Designing a minibinder against bacterial ribosomal protein bL17

The binder covers a mostly helical face of the bacterial large ribosomal subunit protein bL17, where arginines and lysines lie among nonpolar side chains. It is a 73-residue minibinder that meets this surface with two helices.

Target sequence: MNHNKSYRKLGRRADHRKAMLMNLTISLILSDRIETTVTRAKELRKFAERMVTLGKKGTLAHRRQAFAFLRSEEAVAKLFNDLAPKYAERNGGYTRIIRTSVRKGDSAEMAIIELV

Starting binder sequence: SEKEKAQADLAQEQAESRQVIKEQREVIIEAAESGEDDAEEEAEFEAELLVDLIGEIQAERRREQKKVARLAQ

Here is the predicted structure of the unmutated complex.
Amino acid sequence: MNHNKSYRKLGRRADHRKAMLMNLTISLILSDRIETTVTRAKELRKFAERMVTLGKKGTLAHRRQAFAFLRSEEAVAKLFNDLAPKYAERNGGYTRIIRTSVRKGDSAEMAIIELV
Amino acid sequence: SEKEKAQADLAQEQAESRQVIKEQREVIIEAAESGEDDAEEEAEFEAELLVDLIGEIQAERRREQKKVARLAQ
């Protein structure tokens, strides 16, 4: 019986991952830094820097794209009004990951990701 | 020339919307063809973002049409 396929159906993993990344990215944008696992920080870095790139491009279509992904007008506003101008002269590298500790219980490596 | 500017702005908005949709479709294909163990999962993630992008473009056009209708009254 091919039960590995049922795990994929249960997960709708794209939806769960999307919701997680949206929430983490909003938190990073609004708070400038968050703590999460190293694995999540690396994935969040990729998505968050895509969002900064959308802000730097600056067109209405890119703003709609950012809102479609983040679903938070507050986060989109900060992205386009504050962060994009701040990083106008920088090409990539808008975040920094700093490893902090190993979480007890599940031994997850923890990190802080922050806007530079 | 106000009418001409409005028509040009609409045409540019439509072209930019088509471009961001096209780019997101290319990201989906790239993820699906990556050969990575998680290729299908990554492609599904990017496809969900495309659905959200198209939905937001359509919702914004409805809001703009409503605004135009009110101003014409």
């Amino acid at each position: 019986m091919n039960h590995n396929k049922s795990y994929r159906k249960l997960g709708r993993r794209a939806d769960h991952r999307k919701a997680m990344l949206m929430n983490l990215t909003i938190s990073l944008i609004l708070s400038d830094r968050i703590e999460t696992t190293v694995t999540r920080a690396k994935e969040l870095r990729k998505f968050a820097e895509r969002m900064v790139t959308l802000g730097k491009k600056g067109t209405l279509a890119h703003r709609r794209q950012a809102f479609a992904f983040l679903r938070s007008e507050e986060a989109v506003a900060k992205l386009f009004n504050d962060l994009a101008p701040k990083y106008a002269e920088r090409n990539g590298g808008y975040t920094r990951i700093i490893r902090t500790s190993v979480r007890k219980g599940d031994s997850a490596e923890m990190a802080i990701i922050e806007l530079v | 020339s106000e009418k001409e500017k409005a028509q040009a702005d609409l045409a540019q908005e439509q072209a930019e919307s088509r471009q961001v949709i096209k780019e997101q479709r290319e990201v989906i294909i790239e993820a699906a063809e990556s050969g990575e163990d998680d290729a299908e999962e990554e492609a599904e993630f990017e496809a969900e973002l495309l659905v959200d992008l198209i939905g937001e473009i359509q919702a914004e056009r409805r809001r703009e049409q409503k605004k135009v209708a009110r101003l014409a009254q």

All structures and outcomes here are computed predictions, and none has been tested by experiment.

1. Is the binder predicted to bind worse than the starting design after changing Phe45 to Tyr? Yes, far worse. On helix 2, Phe45 nestles among the target's Arg17, Lys18, Leu21 and Phe47, whereas the tyrosine variant has no reliable pose. The site may lack room or a partner for the added hydroxyl.

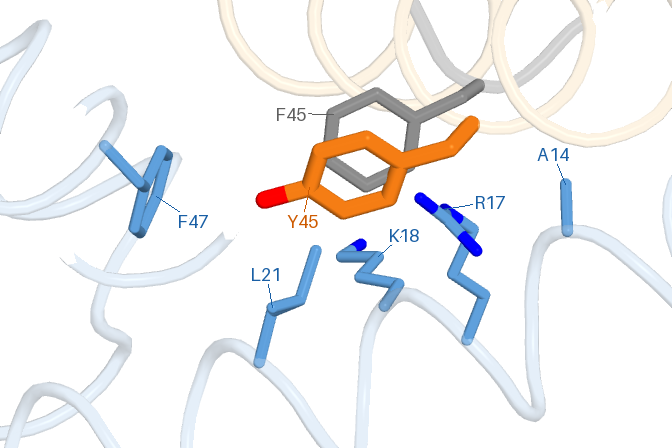
Phe45 to Tyr, with the old side chain gray, the new one orange, and target residues including Arg17, Lys18, Leu21 and Phe47 blue. The close-ups each come from a single predicted structure, whose polar contacts are dashed; some don't hold up in repeat predictions, and the text doesn't count them.

2. Does changing Phe45 to Asp impair predicted binding? Yes, severely, and the binder cannot be placed with confidence. Although an acid might seem to suit the target's Arg17 and Lys18, a short carboxylate probably cannot replace the ring's broad contact with them and with Leu21 and Phe47.

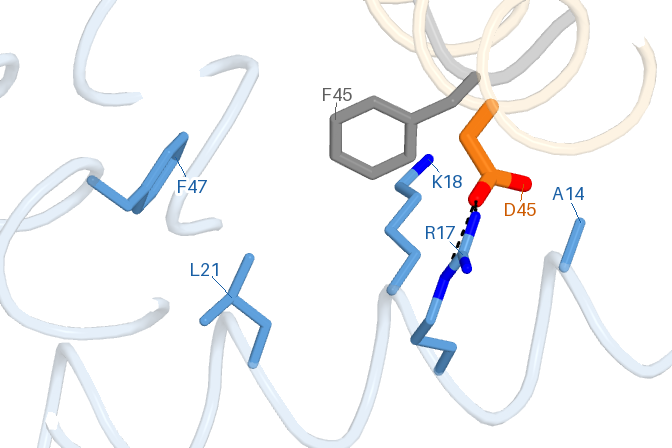
Phe45 to Asp, beside target Arg17, Lys18, Leu21 and Phe47.

3. If Val20 to Ala went into the binder, would the modelled complex be more or less stable? Less stable. Val20, on helix 1, rests against the target's Ala61 and His62. The variant's pose is uncertain, but losing two methyl groups plausibly leaves that spot underfilled.

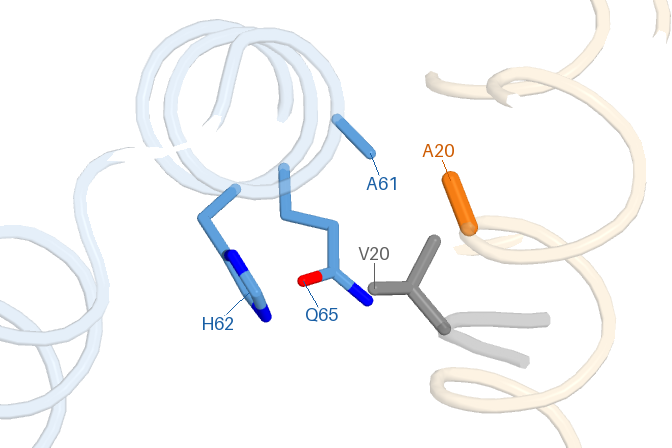
Val20 to Ala, near target Ala61, His62 and Gln65.

4. Is predicted binding worse with Glu41 to Gln and Glu46 to Tyr together? Yes, much worse. These helix 2 glutamates form salt bridges with the target's Arg13 and Arg50, respectively, and no dependable pose emerges without them. Removing two acids from opposite a basic surface may be the cause, though neither change is tested alone.

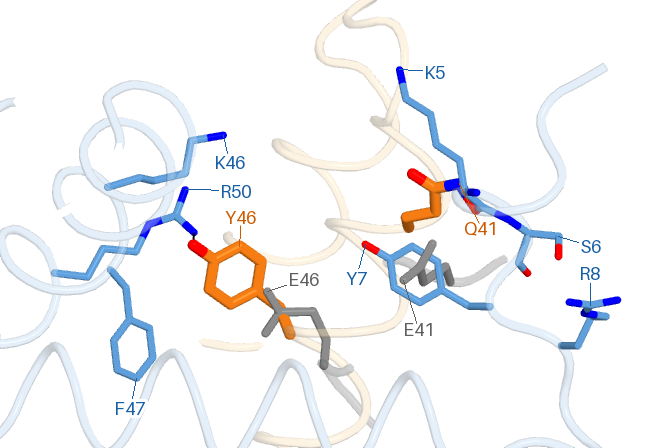
Glu41 to Gln and Glu46 to Tyr, with target Arg8, Lys46, Phe47 and Arg50.

5. Does changing Glu16 to Tyr weaken binding in the model? Yes, greatly. Glu16 lies on helix 1 against Thr59 in a target loop. A bulky ring may fit poorly there, but the variant's placement is too uncertain to confirm this.

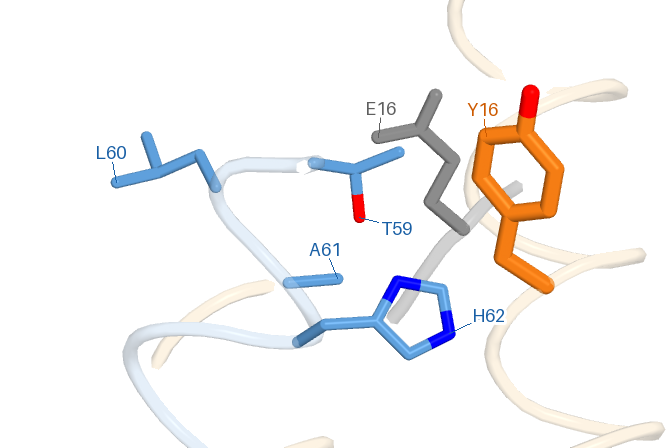
Glu16 to Tyr, near target Thr59, Leu60, Ala61 and His62.

6. Would changing Glu41 to Lys make the predicted complex more or less stable? Far less stable, with no trustworthy pose. A positive charge replaces the acid that pairs with the target's Arg13, probably turning attraction into repulsion.

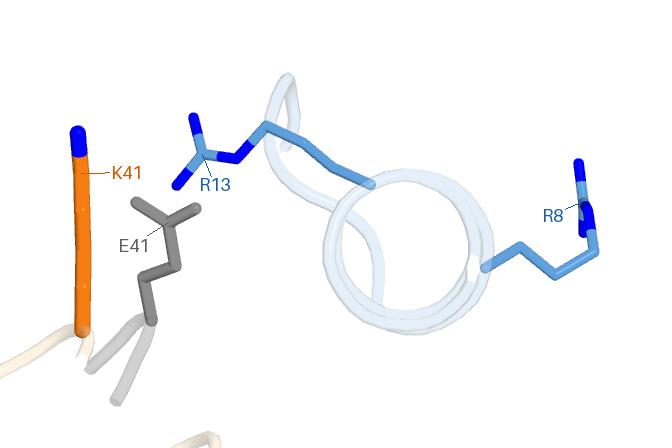
Glu41 to Lys, with target Arg8 and Arg13.

7. Is the binder expected to be worse after changing Leu49 to Arg? Yes, far worse. Leu49, on helix 2, presses against the target's Lys18 and Phe69, while the variant finds no convincing position. Arginine likely spoils a nonpolar contact and brings a like charge near that lysine.

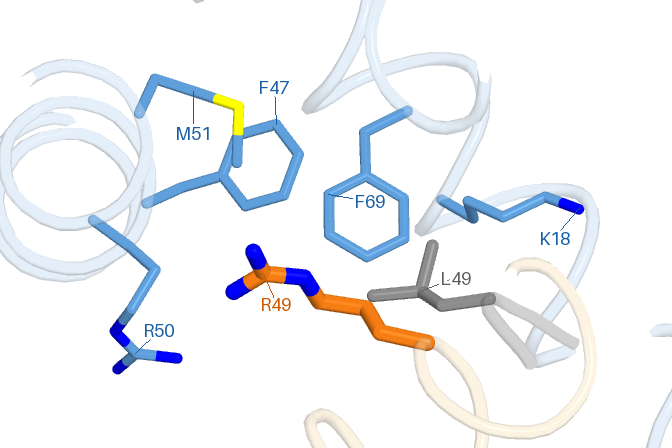
Leu49 to Arg, among target Lys18, Phe47, Arg50 and Phe69.

8. Do Glu13 to Trp and Gln24 to Ile, both on helix 1, impair predicted binding? Yes, badly, leaving the pose in doubt. Glu13 makes a salt bridge with the target's Arg64, and Gln24 a hydrogen bond with its Arg50. The new side chains cannot reproduce these links, but their shares of the loss are unknown.

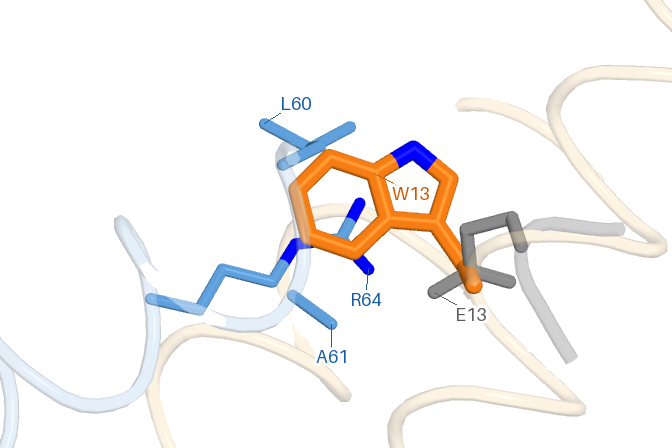
Glu13 to Trp, laid onto the earlier design's pose near target Leu60, Ala61 and Arg64.

9. With Glu48 to Tyr and Leu49 to Tyr, would the computed complex be more or less stable? Much less stable. Glu48 sits near the like-charged target Asp15, and Leu49 touches the target's Lys18 and Phe69. Two adjacent rings on helix 2 may cause crowding that outweighs any relief from repulsion, though there is no reliable pose to check.

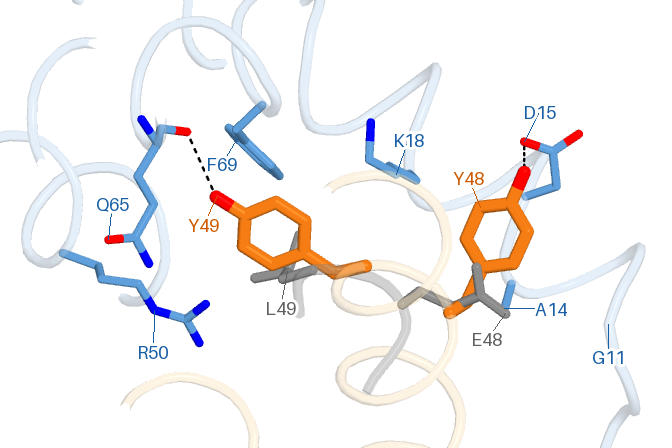
Glu48 to Tyr and Leu49 to Tyr, with target Asp15, Lys18, Arg50 and Phe69.

10. Is modelled binding worse after Glu16 to Val and Asp52 to Trp? Yes, far worse, and no clear binding arrangement emerges. Glu16 touches the target's Thr59, while Asp52, on helix 2, bridges its Lys18 and Arg71 and rests on its Ala68. Losing both salt bridges is a plausible cause, but the valine may also contribute.

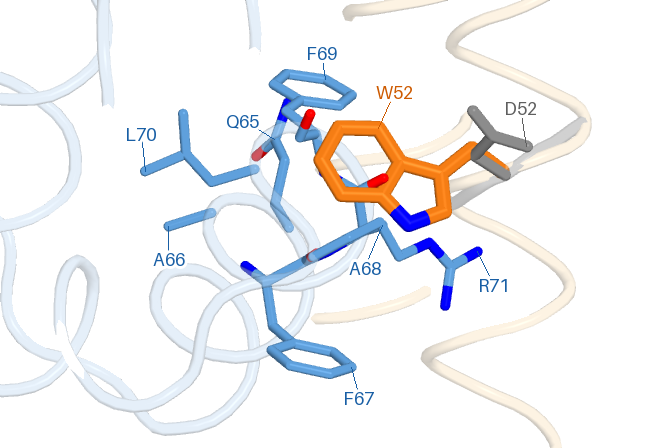
Asp52 to Trp, laid onto the earlier design's pose near target Ala68, Phe69 and Arg71.

11. Do Glu48 to Asp and Glu56 to Val, both on helix 2, impair predicted binding? No, they improve it greatly, and this variant replaces the start as the best design so far. Glu56 lies against the target's Arg64, Phe67 and Ala68 and pairs with its Arg71. Val56 keeps only the Arg64 and Ala68 contacts, and Asp48 stays near target Asp15. Elsewhere, the binder's Glu41 loses its bridge to target Arg13, while its Glu42 escapes the like charge of target Glu43. A compact nonpolar residue may suit position 56, but the contacts do not readily explain so large a gain, and neither change can take sole credit.

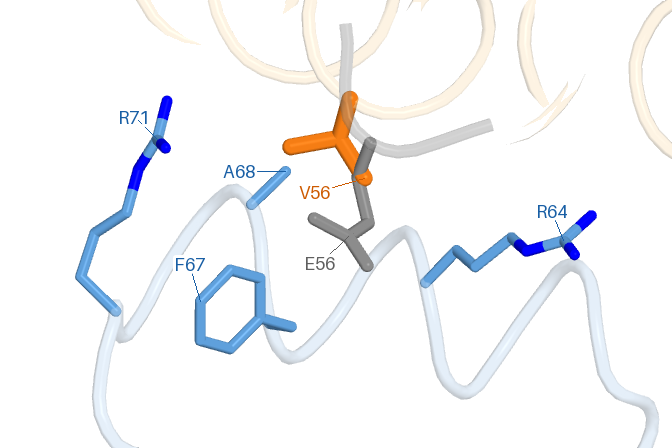
Glu56 to Val, with target Arg64, Phe67, Ala68 and Arg71.

12. If Glu13 to Phe went into this design, would the modelled complex be more or less stable? More stable, so the change is carried forward. Glu13 touches the target's Arg64 and forms a salt bridge with it. Phe13 gives up the bridge but spreads across target Leu60, Ala61 and Arg64, suggesting that covering this patch is worth more than the charge pair. The binder also gains contact between Glu16 and target Thr59, and a bridge from Glu23 to target Lys57.

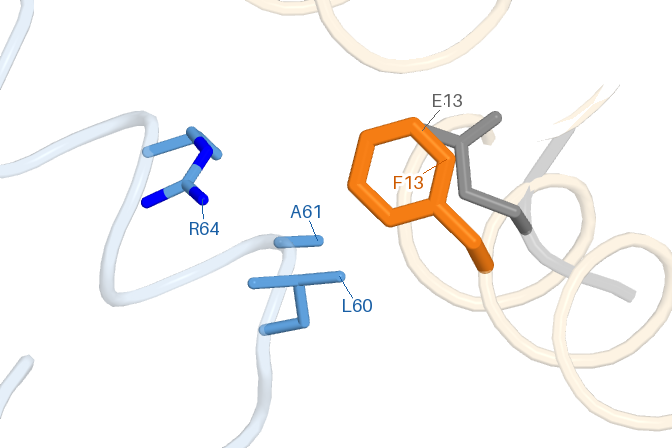
Glu13 to Phe, beside target Leu60, Ala61 and Arg64.

13. Is the binder predicted to be worse than the best design so far after changing Ile57 to Leu? No, about the same, and Ile57 stays. On helix 2, isoleucine has no consistent target contact, whereas leucine reaches the target's Ala61. That extra touch apparently adds little.

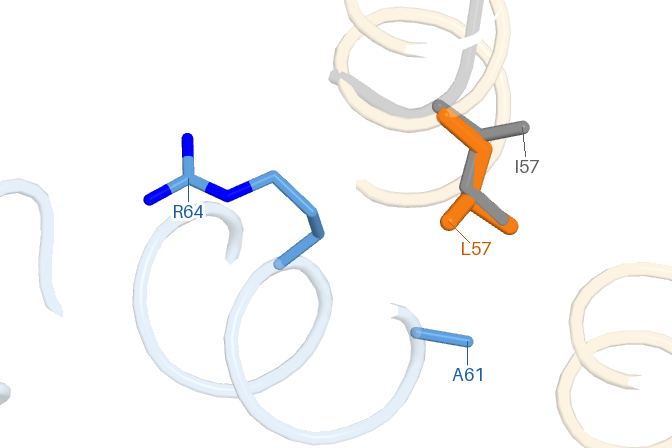
Ile57 to Leu, near target Ala61 and Arg64.

14. Does changing Phe13 to Trp impair computed binding? Yes, severely. Tryptophan keeps the contact with target Arg64 but loses Leu60 and Ala61, and the binder's Val56 also parts from that arginine. Binder Glu23 gains a hydrogen bond to target His62, and binder Arg63 is no longer near the like-charged target Arg64, but these do not compensate. The larger ring probably cannot settle where phenylalanine does.

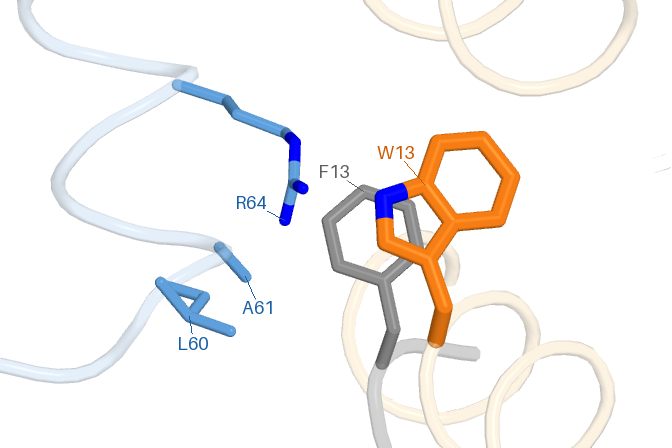
Phe13 to Trp, beside target Leu60, Ala61 and Arg64.

15. Would changing Glu46 to Asp leave the predicted complex more or less stable? Far less stable, with no dependable pose. Glu46 forms a salt bridge with the target's Arg50. Aspartate has the same charge but is one carbon shorter, which suggests that reach matters here.

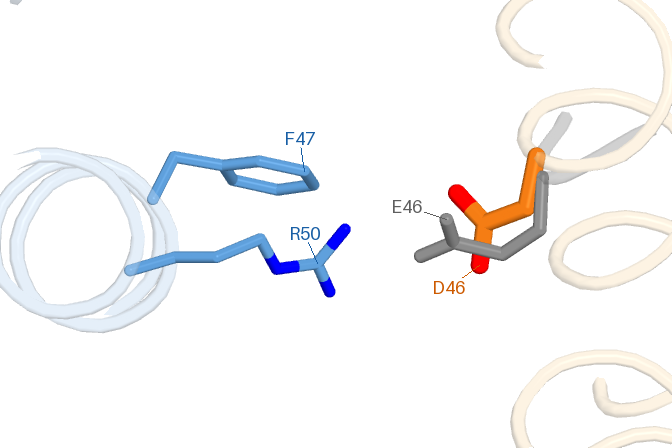
Glu46 to Asp, laid onto the earlier design's pose near target Phe47 and Arg50.

16. Is binding expected to be worse after changing Val20 to Phe? Yes, much worse, and the binder's placement becomes uncertain. Valine fits against the target's Ala61 and His62, where a ring may be too large. Since alanine also fares worse, the site seems to prefer an intermediate size.

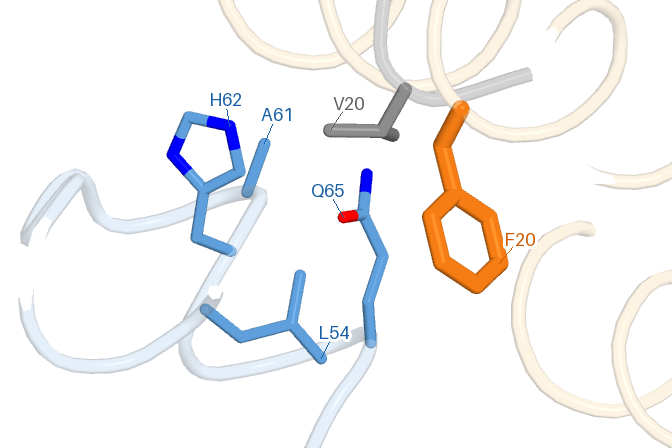
Val20 to Phe, with target Leu54, Ala61, His62 and Gln65.

17. Does changing the binder's Glu64 to Met impair predicted binding? No, it improves binding, and the change is kept. Glu64, on helix 2, only grazes the target's Leu60, whereas methionine lies snugly against it. This nonpolar contact apparently outweighs the loss of a salt bridge between binder Glu60 and target Arg64.

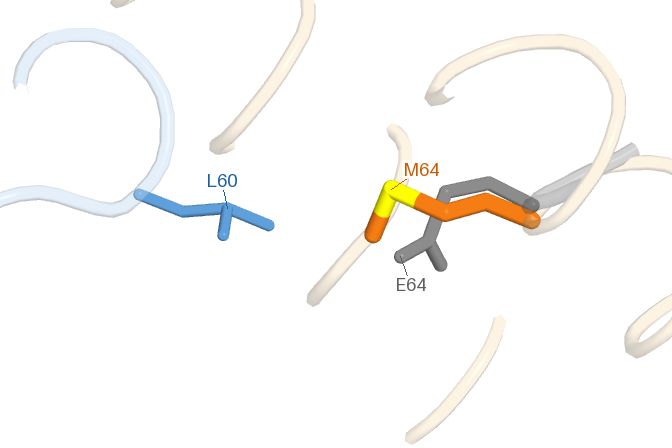
Glu64 to Met, beside target Leu60.

18. With Gln14 to Glu and Val27 to Thr on helix 1, would the modelled complex be more or less stable? About equally stable, and neither change is kept. Before and after, position 14 has no lasting target contact and position 27 just brushes the target's Arg50, so both are probably peripheral.

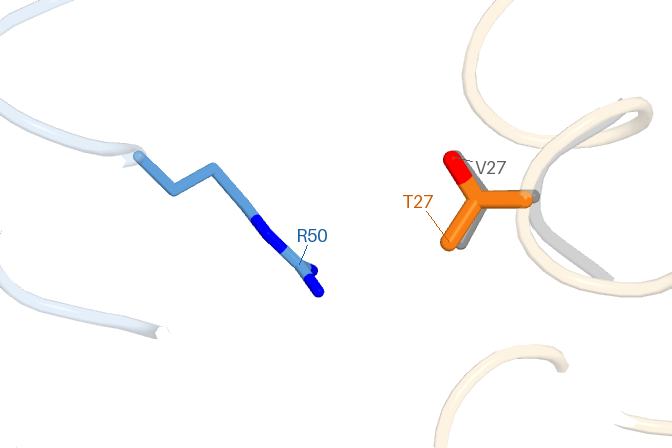
Val27 to Thr, near target Arg50.

The best design overall is variant 17, which carries Glu13 to Phe, Glu48 to Asp, Glu56 to Val and Glu64 to Met, and is predicted to bind far better than the start. In its final model, Asp48 touches target Leu10 and pairs with target Lys18. Contacts from Val56 to target Phe67 and from Glu41 to target Arg13 are present again.

Final binder sequence: SEKEKAQADLAQFQAESRQVIKEQREVIIEAAESGEDDAEEEAEFEADLLVDLIGVIQAERRRMQKKVARLAQ

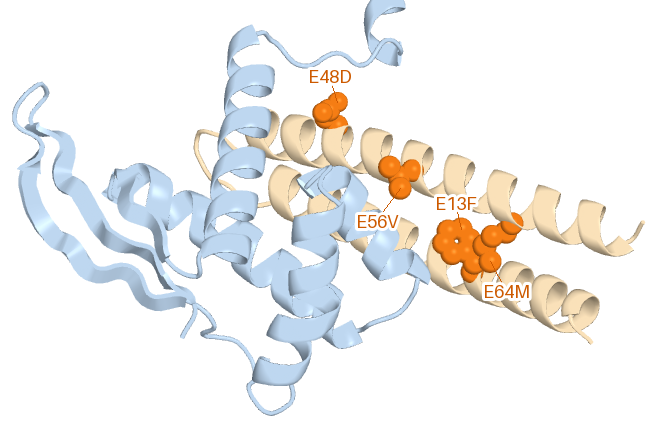
The whole final complex, with the target pale blue, the binder pale orange and side chains that differ from the start as orange spheres.

For this target, the predictions favor closely fitted nonpolar side chains flanked by acids. On binder helix 2, Phe45 and Leu49 cover the area around target Lys18, Leu21, Phe47 and Phe69. Binder Phe13, Val20 and Met64 cover target Leu60, Ala61 and His62, and Val56 is favored in combination with Asp48. The binder's Glu41, Glu42, Glu46 and Asp52 meet the target's arginines and lysines, with glutamate's full length preferred at 46, and Glu16 is best left beside target Thr59.

The predictions argue against positive charge at binder positions 41 and 49, a hydroxyl or acid at 45, and stripping acids from 41, 46 and 52. Size also appears to matter: they prefer phenylalanine to tryptophan at 13, and valine to either alanine or phenylalanine at 20.